# Editing a nanobody against a Leptospira DUF6968 protein

The surface this nanobody starts out covering is made of a beta strand and nearby loop and helix residues, many of them aromatic or aliphatic. It belongs to a DUF6968 domain-containing protein from Leptospira, and the binder meets it with all three CDR loops and part of its framework.

Target sequence: MKNTYRLGTIIAEREILFQVGKKKSEIHIKIGKPKLHPDPVIRWYCPLQIIGIGSEKAHGAFGSDSIRAIEMAFQMAGLLLVRDIQKLYNLNWLKPEHLYFPPPNNLEELSKNEIHLQKKKKKKKKKLKIKKT

Starting nanobody: QVQLQESGGGLVEAGGSLRLSCLGSGLTSTIIVTGWFRQAPGKEREFVASIYSGDGSTNYADSVKGRFTISRDNAKNTVYLQMSSLKPEDTAVYYCAGLTKEFRVVWGQGTQVTVSS

The two are predicted to dock like this:
Amino acid sequence: MKNTYRLGTIIAEREILFQVGKKKSEIHIKIGKPKLHPDPVIRWYCPLQIIGIGSEKAHGAFGSDSIRAIEMAFQMAGLLLVRDIQKLYNLNWLKPEHLYFPPPNNLEELSKNEIHLQKKKKKKKKKLKIKKT
Amino acid sequence: QVQLQESGGGLVEAGGSLRLSCLGSGLTSTIIVTGWFRQAPGKEREFVASIYSGDGSTNYADSVKGRFTISRDNAKNTVYLQMSSLKPEDTAVYYCAGLTKEFRVVWGQGTQVTVSS
Repeated sequence: MKNTYRLGTIIAEREILFQVGKKKSEIHIKIGKPKLHPDPVIRWYCPLQIIGIGSEKAHGAFGSDSIRAIEMAFQMAGLLLVRDIQKLYNLNWLKPEHLYFPPPNNLEELSKNEIHLQKKKKKKKKKLKIKKT
Repeated sequence: QVQLQESGGGLVEAGGSLRLSCLGSGLTSTIIVTGWFRQAPGKEREFVASIYSGDGSTNYADSVKGRFTISRDNAKNTVYLQMSSLKPEDTAVYYCAGLTKEFRVVWGQGTQVTVSS
């Protein structure tokens, strides 16, 4: 099941040819224009997508305003890219700054996409459990 | 354009120490991070330690923390792995690798470390 954050207008992008020996990954990172999120608690999101490695699904980085959402998108892109490269090439030494992405400066805020979705799933399970009992 | 060559491997008794060297040649200024990896027979190559060329920050695998130290001598274009309190489980071929600013990973040829019990 995929989150479908549409990129819309691309505001920034980068291509990386990552090479280990004879193996190559042609990676394209795309950052879309920030948008108001349909959930008003979240406020803003900045869509991003990484093509050529990993799941290739679009993600949304959250922020209190459009500038913060963009900041979060660059940090999320670096983190996701490093995770996918490390998994594919078994290179557990990489950090976002090694690929010229900003390091995360607020891991709690960056993980809100996963934590927010996990909290919604936990609340839904609690409601179902209470009805059953 | 960048070549890496490991040296310093050998046979050592458990509890002993050994220092590996990773000598860089060619366009070594393009290397942004250098790491040590190891591969025991029948196992996948695993991360051991890394050092960032910028600020010298280091990372270690949990299995070697407190026993191994990675360091760099920029004047000699050499990255070292000081191994102490060696165990038979540390027996492996040790490789150094570098990531260049062009996003190319370069490997050395490896040096054998054998820790006898």

Every effect reported here rests on a model's rating of a predicted interface, so structures and outcomes alike are computed, not measured. Each mutant is made from the best design so far, called the working design, and compared with it. Residues are numbered sequentially along each chain, without an antibody numbering scheme.

1. Binder T34, in CDR1, grazes target W93, while binder L99, in CDR3, rests against target F18 and W93. Would T34I with L99S hurt how the nanobody sticks? Yes, the pair is predicted to hurt badly, and the working design stays. The model cannot place this mutant reliably. A small, polar serine may cover those aromatic rings poorly, though either edit could be responsible.

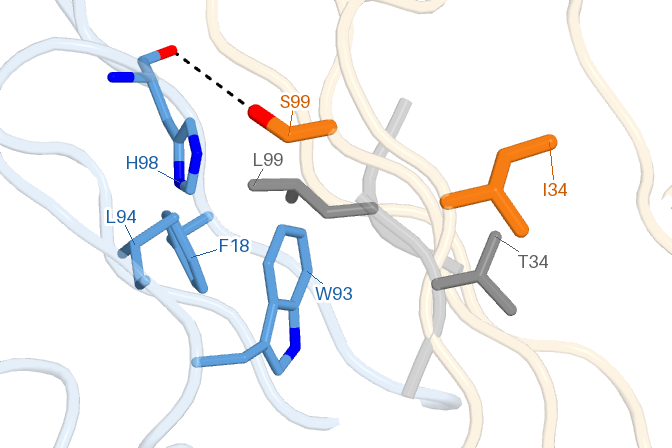
Binder edits L99S and T34I near target F18, W93, L94 and H98, with old side chains in gray, new ones in orange and target residues in blue. Throughout, dashed lines are the polar contacts of just the one model drawn; some don't hold up in repeat predictions, and the text doesn't count them.

2. In CDR3, K101 brushes target Y100, and V105 lies against target F18 and V20 while hydrogen bonding to Q19, backbone to backbone. If the working design acquires K101L and V105Q, which way would predicted binding move? Sharply downward, so both edits are dropped. No dependable pose emerges. Polar glutamine may sit badly among hydrophobic neighbours, but its effect cannot be separated from that of K101L.

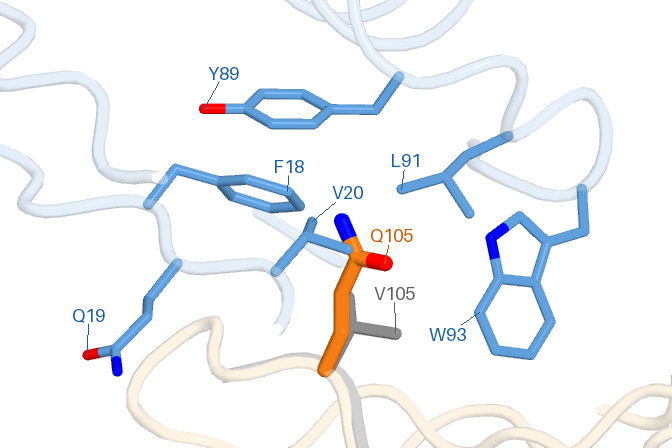
V105Q, laid onto the earlier pose, with target residues including F18, Q19 and V20.

3. Binder I32, in CDR1, touches target H98. In CDR3, F103 nestles among target I16, F18, L99 and Y100 and pairs its backbone with Q19. How do I32L and F103N affect recognition of the target? Predicted recognition suffers greatly, and neither edit is kept. The mutant's placement is uncertain. Losing a large ring from a hydrophobic cluster is a plausible cause, although I32L may contribute.

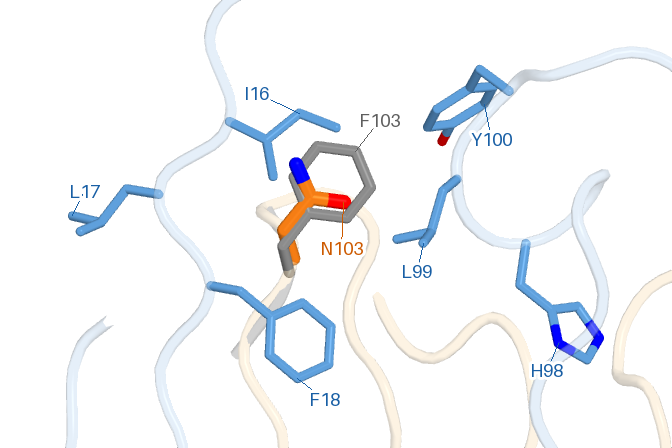
F103N among target residues including I16, F18, L99 and Y100.

4. Binder V105 meets the target strand at F18, Q19 and V20. Is the interaction likely to be reinforced by V105M alone? No, it is predicted to be severely undermined, and valine stays. The model finds no convincing arrangement. Methionine is also hydrophobic, so shape probably matters here: valine is compact and favors an extended backbone, whereas methionine is long and flexible.

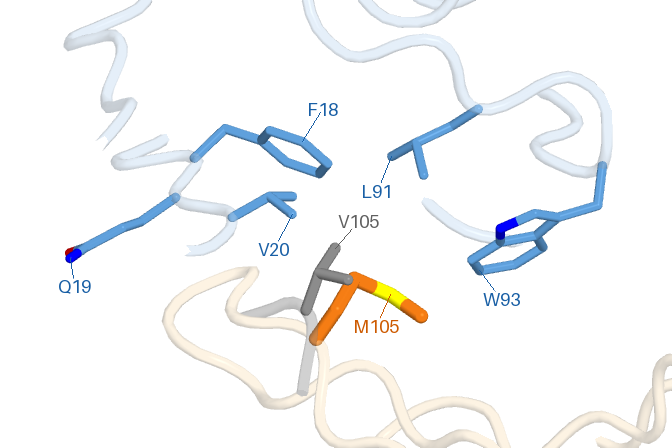
V105M beside target F18, Q19, V20, L91 and W93.

5. Y52 in CDR2 leans on target H98, and A97 in CDR3 sits against target W93. Suppose someone swaps in Y52V and A97W: would that be an upgrade for binding? No, it is a large predicted downgrade, and the mutant is set aside. There is no trustworthy pose to inspect. Tryptophan may overfill alanine's space, valine may fall short of the histidine, or both.

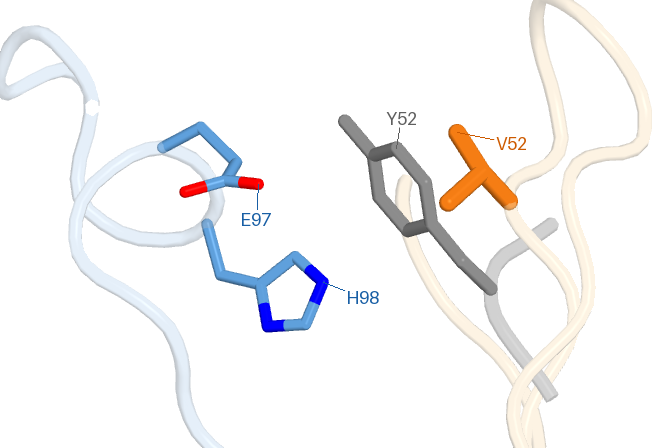
Y52V next to target E97 and H98.

6. Back in CDR1, I32 presses its hydrocarbon side chain against target H98. Would I32R hurt how the binder sticks? No, it is predicted to help, and this mutant becomes the working design. R32 lies against target Y100 and hydrogen bonds to it. The gain probably comes from arginine's reach, since its long stem can contact a ring while its polar tip donates a hydrogen bond, which isoleucine's side chain cannot do.

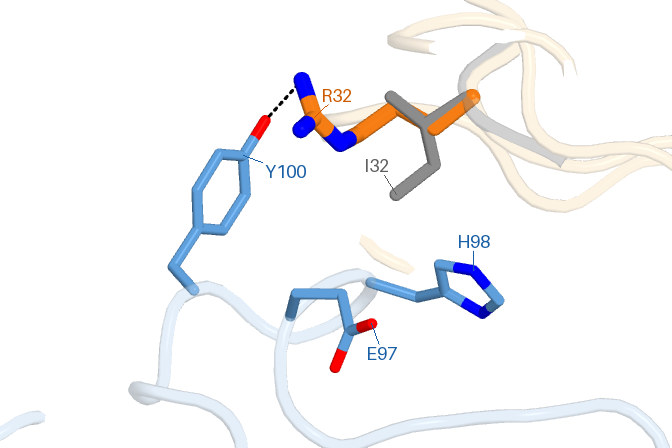
I32R with target E97, H98 and Y100, the old binder laid onto the new pose.

7. The next binder residue, V33, contacts target W93 and H98. If the working design acquires V33L, which way would binding move? Upward, the model predicts, and the edit is carried forward alongside I32R. L33 has the same partners as valine, so the contacts alone do not explain the gain. Its slightly longer side chain may fit more snugly against those rings.

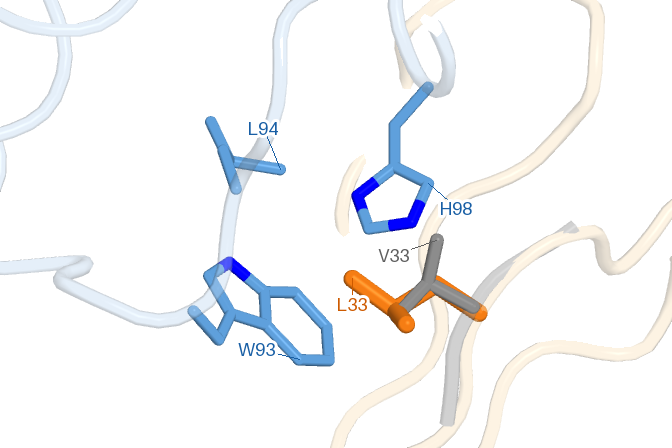
V33L beside target W93, L94 and H98.

8. Binder L99 still rests on target F18 and W93. What does L99F do to recognition? Predicted recognition looks essentially the same, so the working design keeps leucine. F99 retains those partners and adds target L94, H98 and L99, while binder R104 regains a hydrogen bond to target Q19 seen in the starting design. The cost of accommodating a bulkier side chain may offset the extra contact.

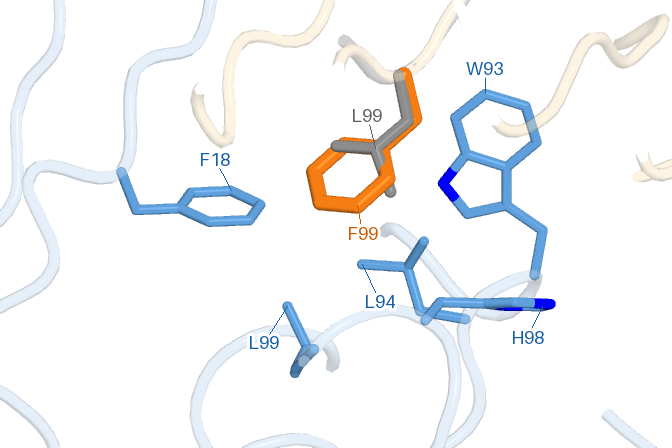
L99F with target F18, W93, L94, H98 and L99, the old binder laid onto the new pose.

9. R104, in CDR3, lies along target Q19. Is the interaction likely to be reinforced by R104G? No, it is predicted to be undermined, and the edit is discarded. G104 hardly reaches Q19. Glycine removes the side chain and makes the backbone more flexible, which may loosen the stretch of CDR3 that pairs with the target strand.

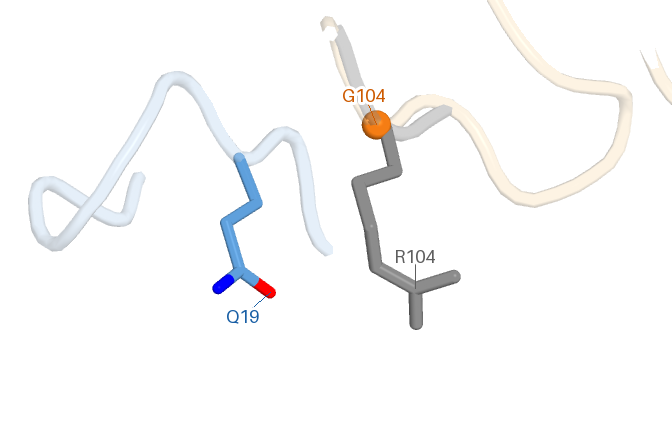
R104G next to target Q19.

10. Binder L99 contacts target F18 and W93, and binder R104 contacts target Q19. Suppose someone swaps in L99P and R104E together: would that be an upgrade? Yes, it is a predicted upgrade for binding, and both edits join the working design. The pose shifts. P99 now meets target L99 and makes a backbone hydrogen bond to target Y100, while E104 only skims target L17. In the framework, F37 gains target V20 but leaves W93, R45 gains target V20 and G21, and F47 leaves target N92. Binder R32 loses its hydrogen bond to Y100. Proline's rigidity may reshape CDR3 for a better fit, but the charge reversal comes with it, so neither edit can take the credit.

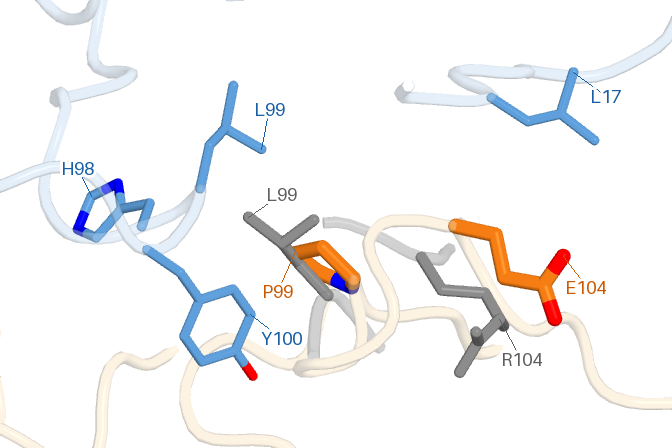
L99P and R104E with target L17, H98, L99 and Y100, the old binder laid onto the new pose.

11. In the shifted pose, binder V105 touches target F18 and pairs its backbone with target L17. Would V105L hurt how the nanobody sticks? Yes, it is predicted to hurt a great deal, so valine remains. L105 keeps those contacts, but binder F37 parts from target L91 and binder P99 from target L99. The longer side chain may wedge the surfaces apart, consistent with methionine's poor showing in the earlier pose.

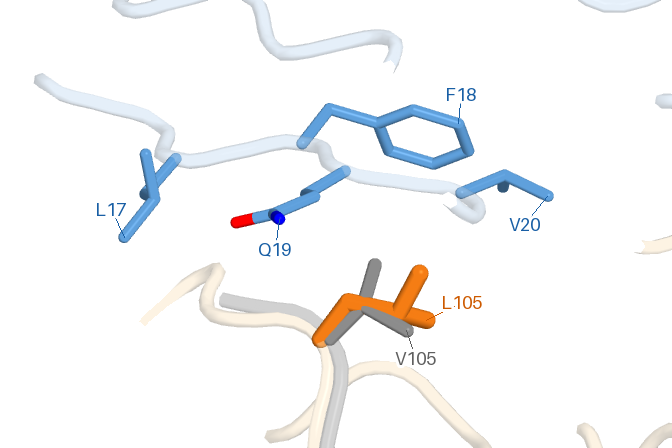
V105L along target L17, F18, Q19 and V20.

12. Binder F103 now lies against target R14 and I16, with a backbone hydrogen bond to L17. If the working design acquires F103Y, where would predicted binding go? Steeply downward, and phenylalanine is retained. The model cannot settle on a pose. Tyrosine adds only a hydroxyl, which suggests that the ring's tip lacks either spare room or a hydrogen bonding partner.

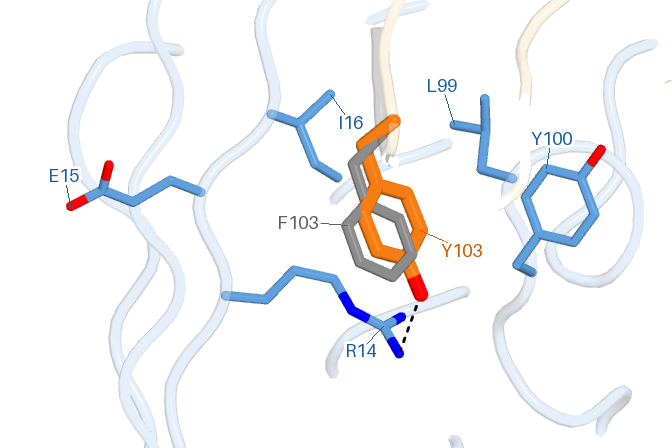
F103Y among target R14, E15, I16, L99 and Y100.

13. L33, in CDR1, sits against target W93 and H98. How does L33I affect recognition? Modelled recognition suffers heavily, and leucine stays. No reliable complex is predicted. These residues are the same size, but isoleucine branches next to the backbone, as valine does. Since leucine outperforms both, a branch farther out may suit this spot better.

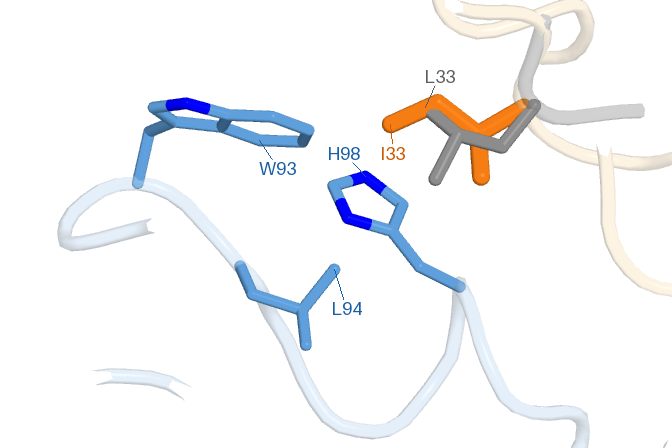
L33I, laid onto the earlier pose, beside target W93, L94 and H98.

14. Binder T100, in CDR3, makes only glancing contact with target Y100. Is the interaction likely to be reinforced by T100R? No, it is expected to be badly undermined, and the working design is unchanged. The mutant's pose is uncertain, and so slight an original contact does not explain the loss. Threonine may help shape the loop, or arginine may be too bulky.

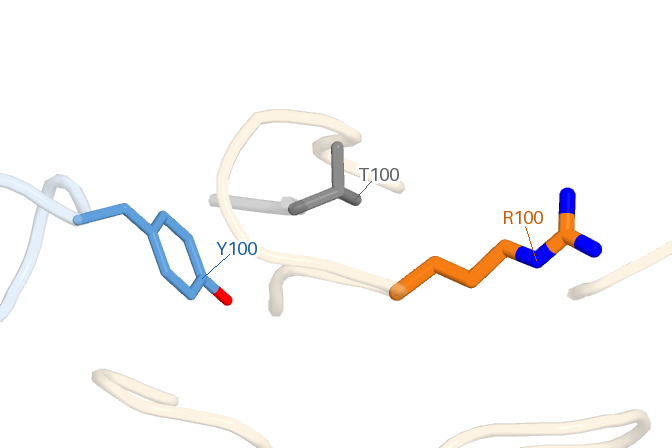
T100R, laid onto the earlier pose, near target Y100.

15. N59, in CDR2, rests against target W93. Suppose someone swaps in N59E: would that be an upgrade for binding? No, the prediction is a major downgrade, so asparagine is kept. The model offers no firm placement. Glutamate is longer and charged, and partly burying that charge beside a tryptophan ring is probably costly.

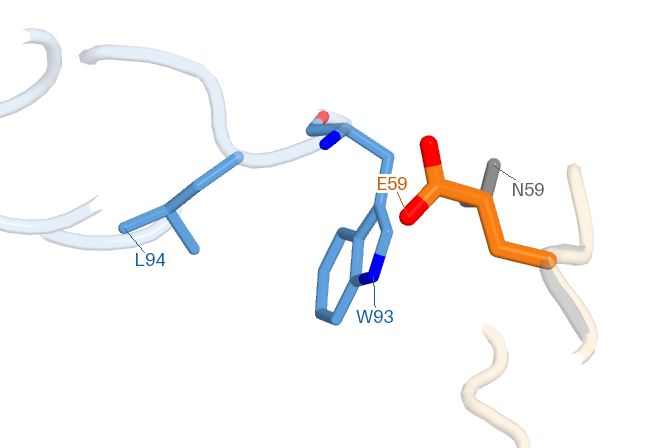
N59E, laid onto the earlier pose, with target W93 and L94.

16. S50, also in CDR2, is tucked against target W93. Would S50F hurt how the binder sticks? Yes, it is predicted to hurt severely, and serine stays. The mutant has no well-defined pose. Although aromatic rings often pair well, a site where little serine already reaches the tryptophan may have no room for phenylalanine.

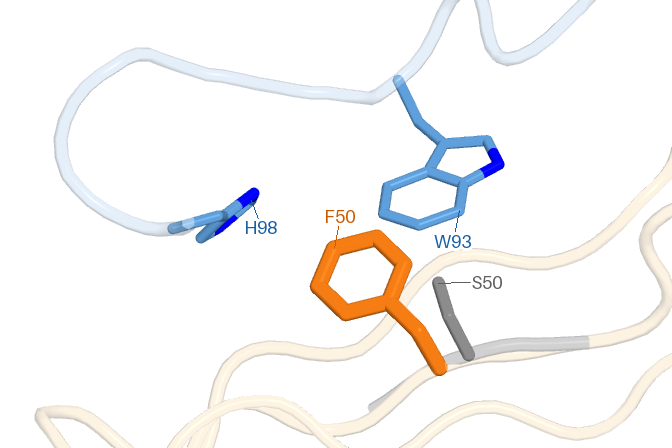
S50F beside target W93 and H98.

The best design overall is mutant 10, which carries I32R, V33L, L99P and R104E. It is predicted to bind far better than the starting nanobody, and the model is confident in its interface.

Final nanobody: QVQLQESGGGLVEAGGSLRLSCLGSGLTSTIRLTGWFRQAPGKEREFVASIYSGDGSTNYADSVKGRFTISRDNAKNTVYLQMSSLKPEDTAVYYCAGPTKEFEVVWGQGTQVTVSS

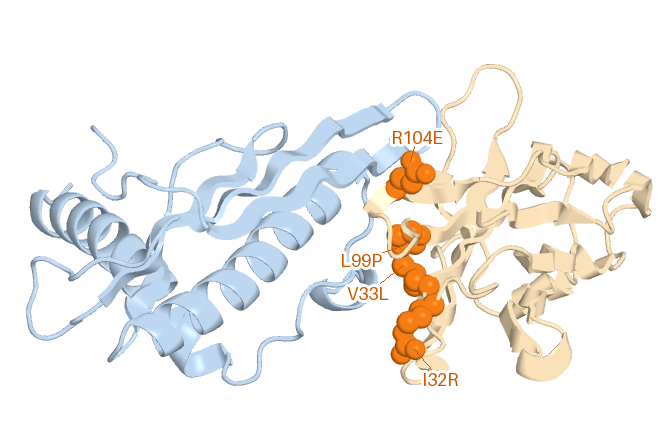
The whole final complex, with the target in pale blue, the binder in pale orange and side chains that differ from the start as orange spheres.

Against this target, the predictions favor a binder that pairs with the exposed strand and fits closely around the neighbouring rings. Along the strand, binder F103 and V105 make backbone hydrogen bonds with target L17. Position 103 does best with phenylalanine against target R14 and I16, and position 105 with compact valine against target F18. The framework extends this surface, although no mutant tests it: W107 hydrogen bonds to the backbone of target Q19, F37 and R45 cover target V20, and F47 covers target L91 and W93.

Around target W93 and H98, the predictions favor leucine at binder position 33 and small, neutral residues at 50 and 59, with binder Y52 lying against target E97 and H98. Binder P99 and K101 meet target Y100. Proline at 99 and glutamate at 104 are supported only as a pair, and R32 helps in the earlier pose but has no clear role after the shift.

The edits to avoid, by these predictions, are longer side chains at binder position 105, tyrosine at 103, branching next to the backbone at 33, a large ring at 50, glutamate at 59, arginine at 100 and glycine at 104. Even conservative swaps can carry a large predicted cost on this surface, where matching shape appears to matter more than adding contacts.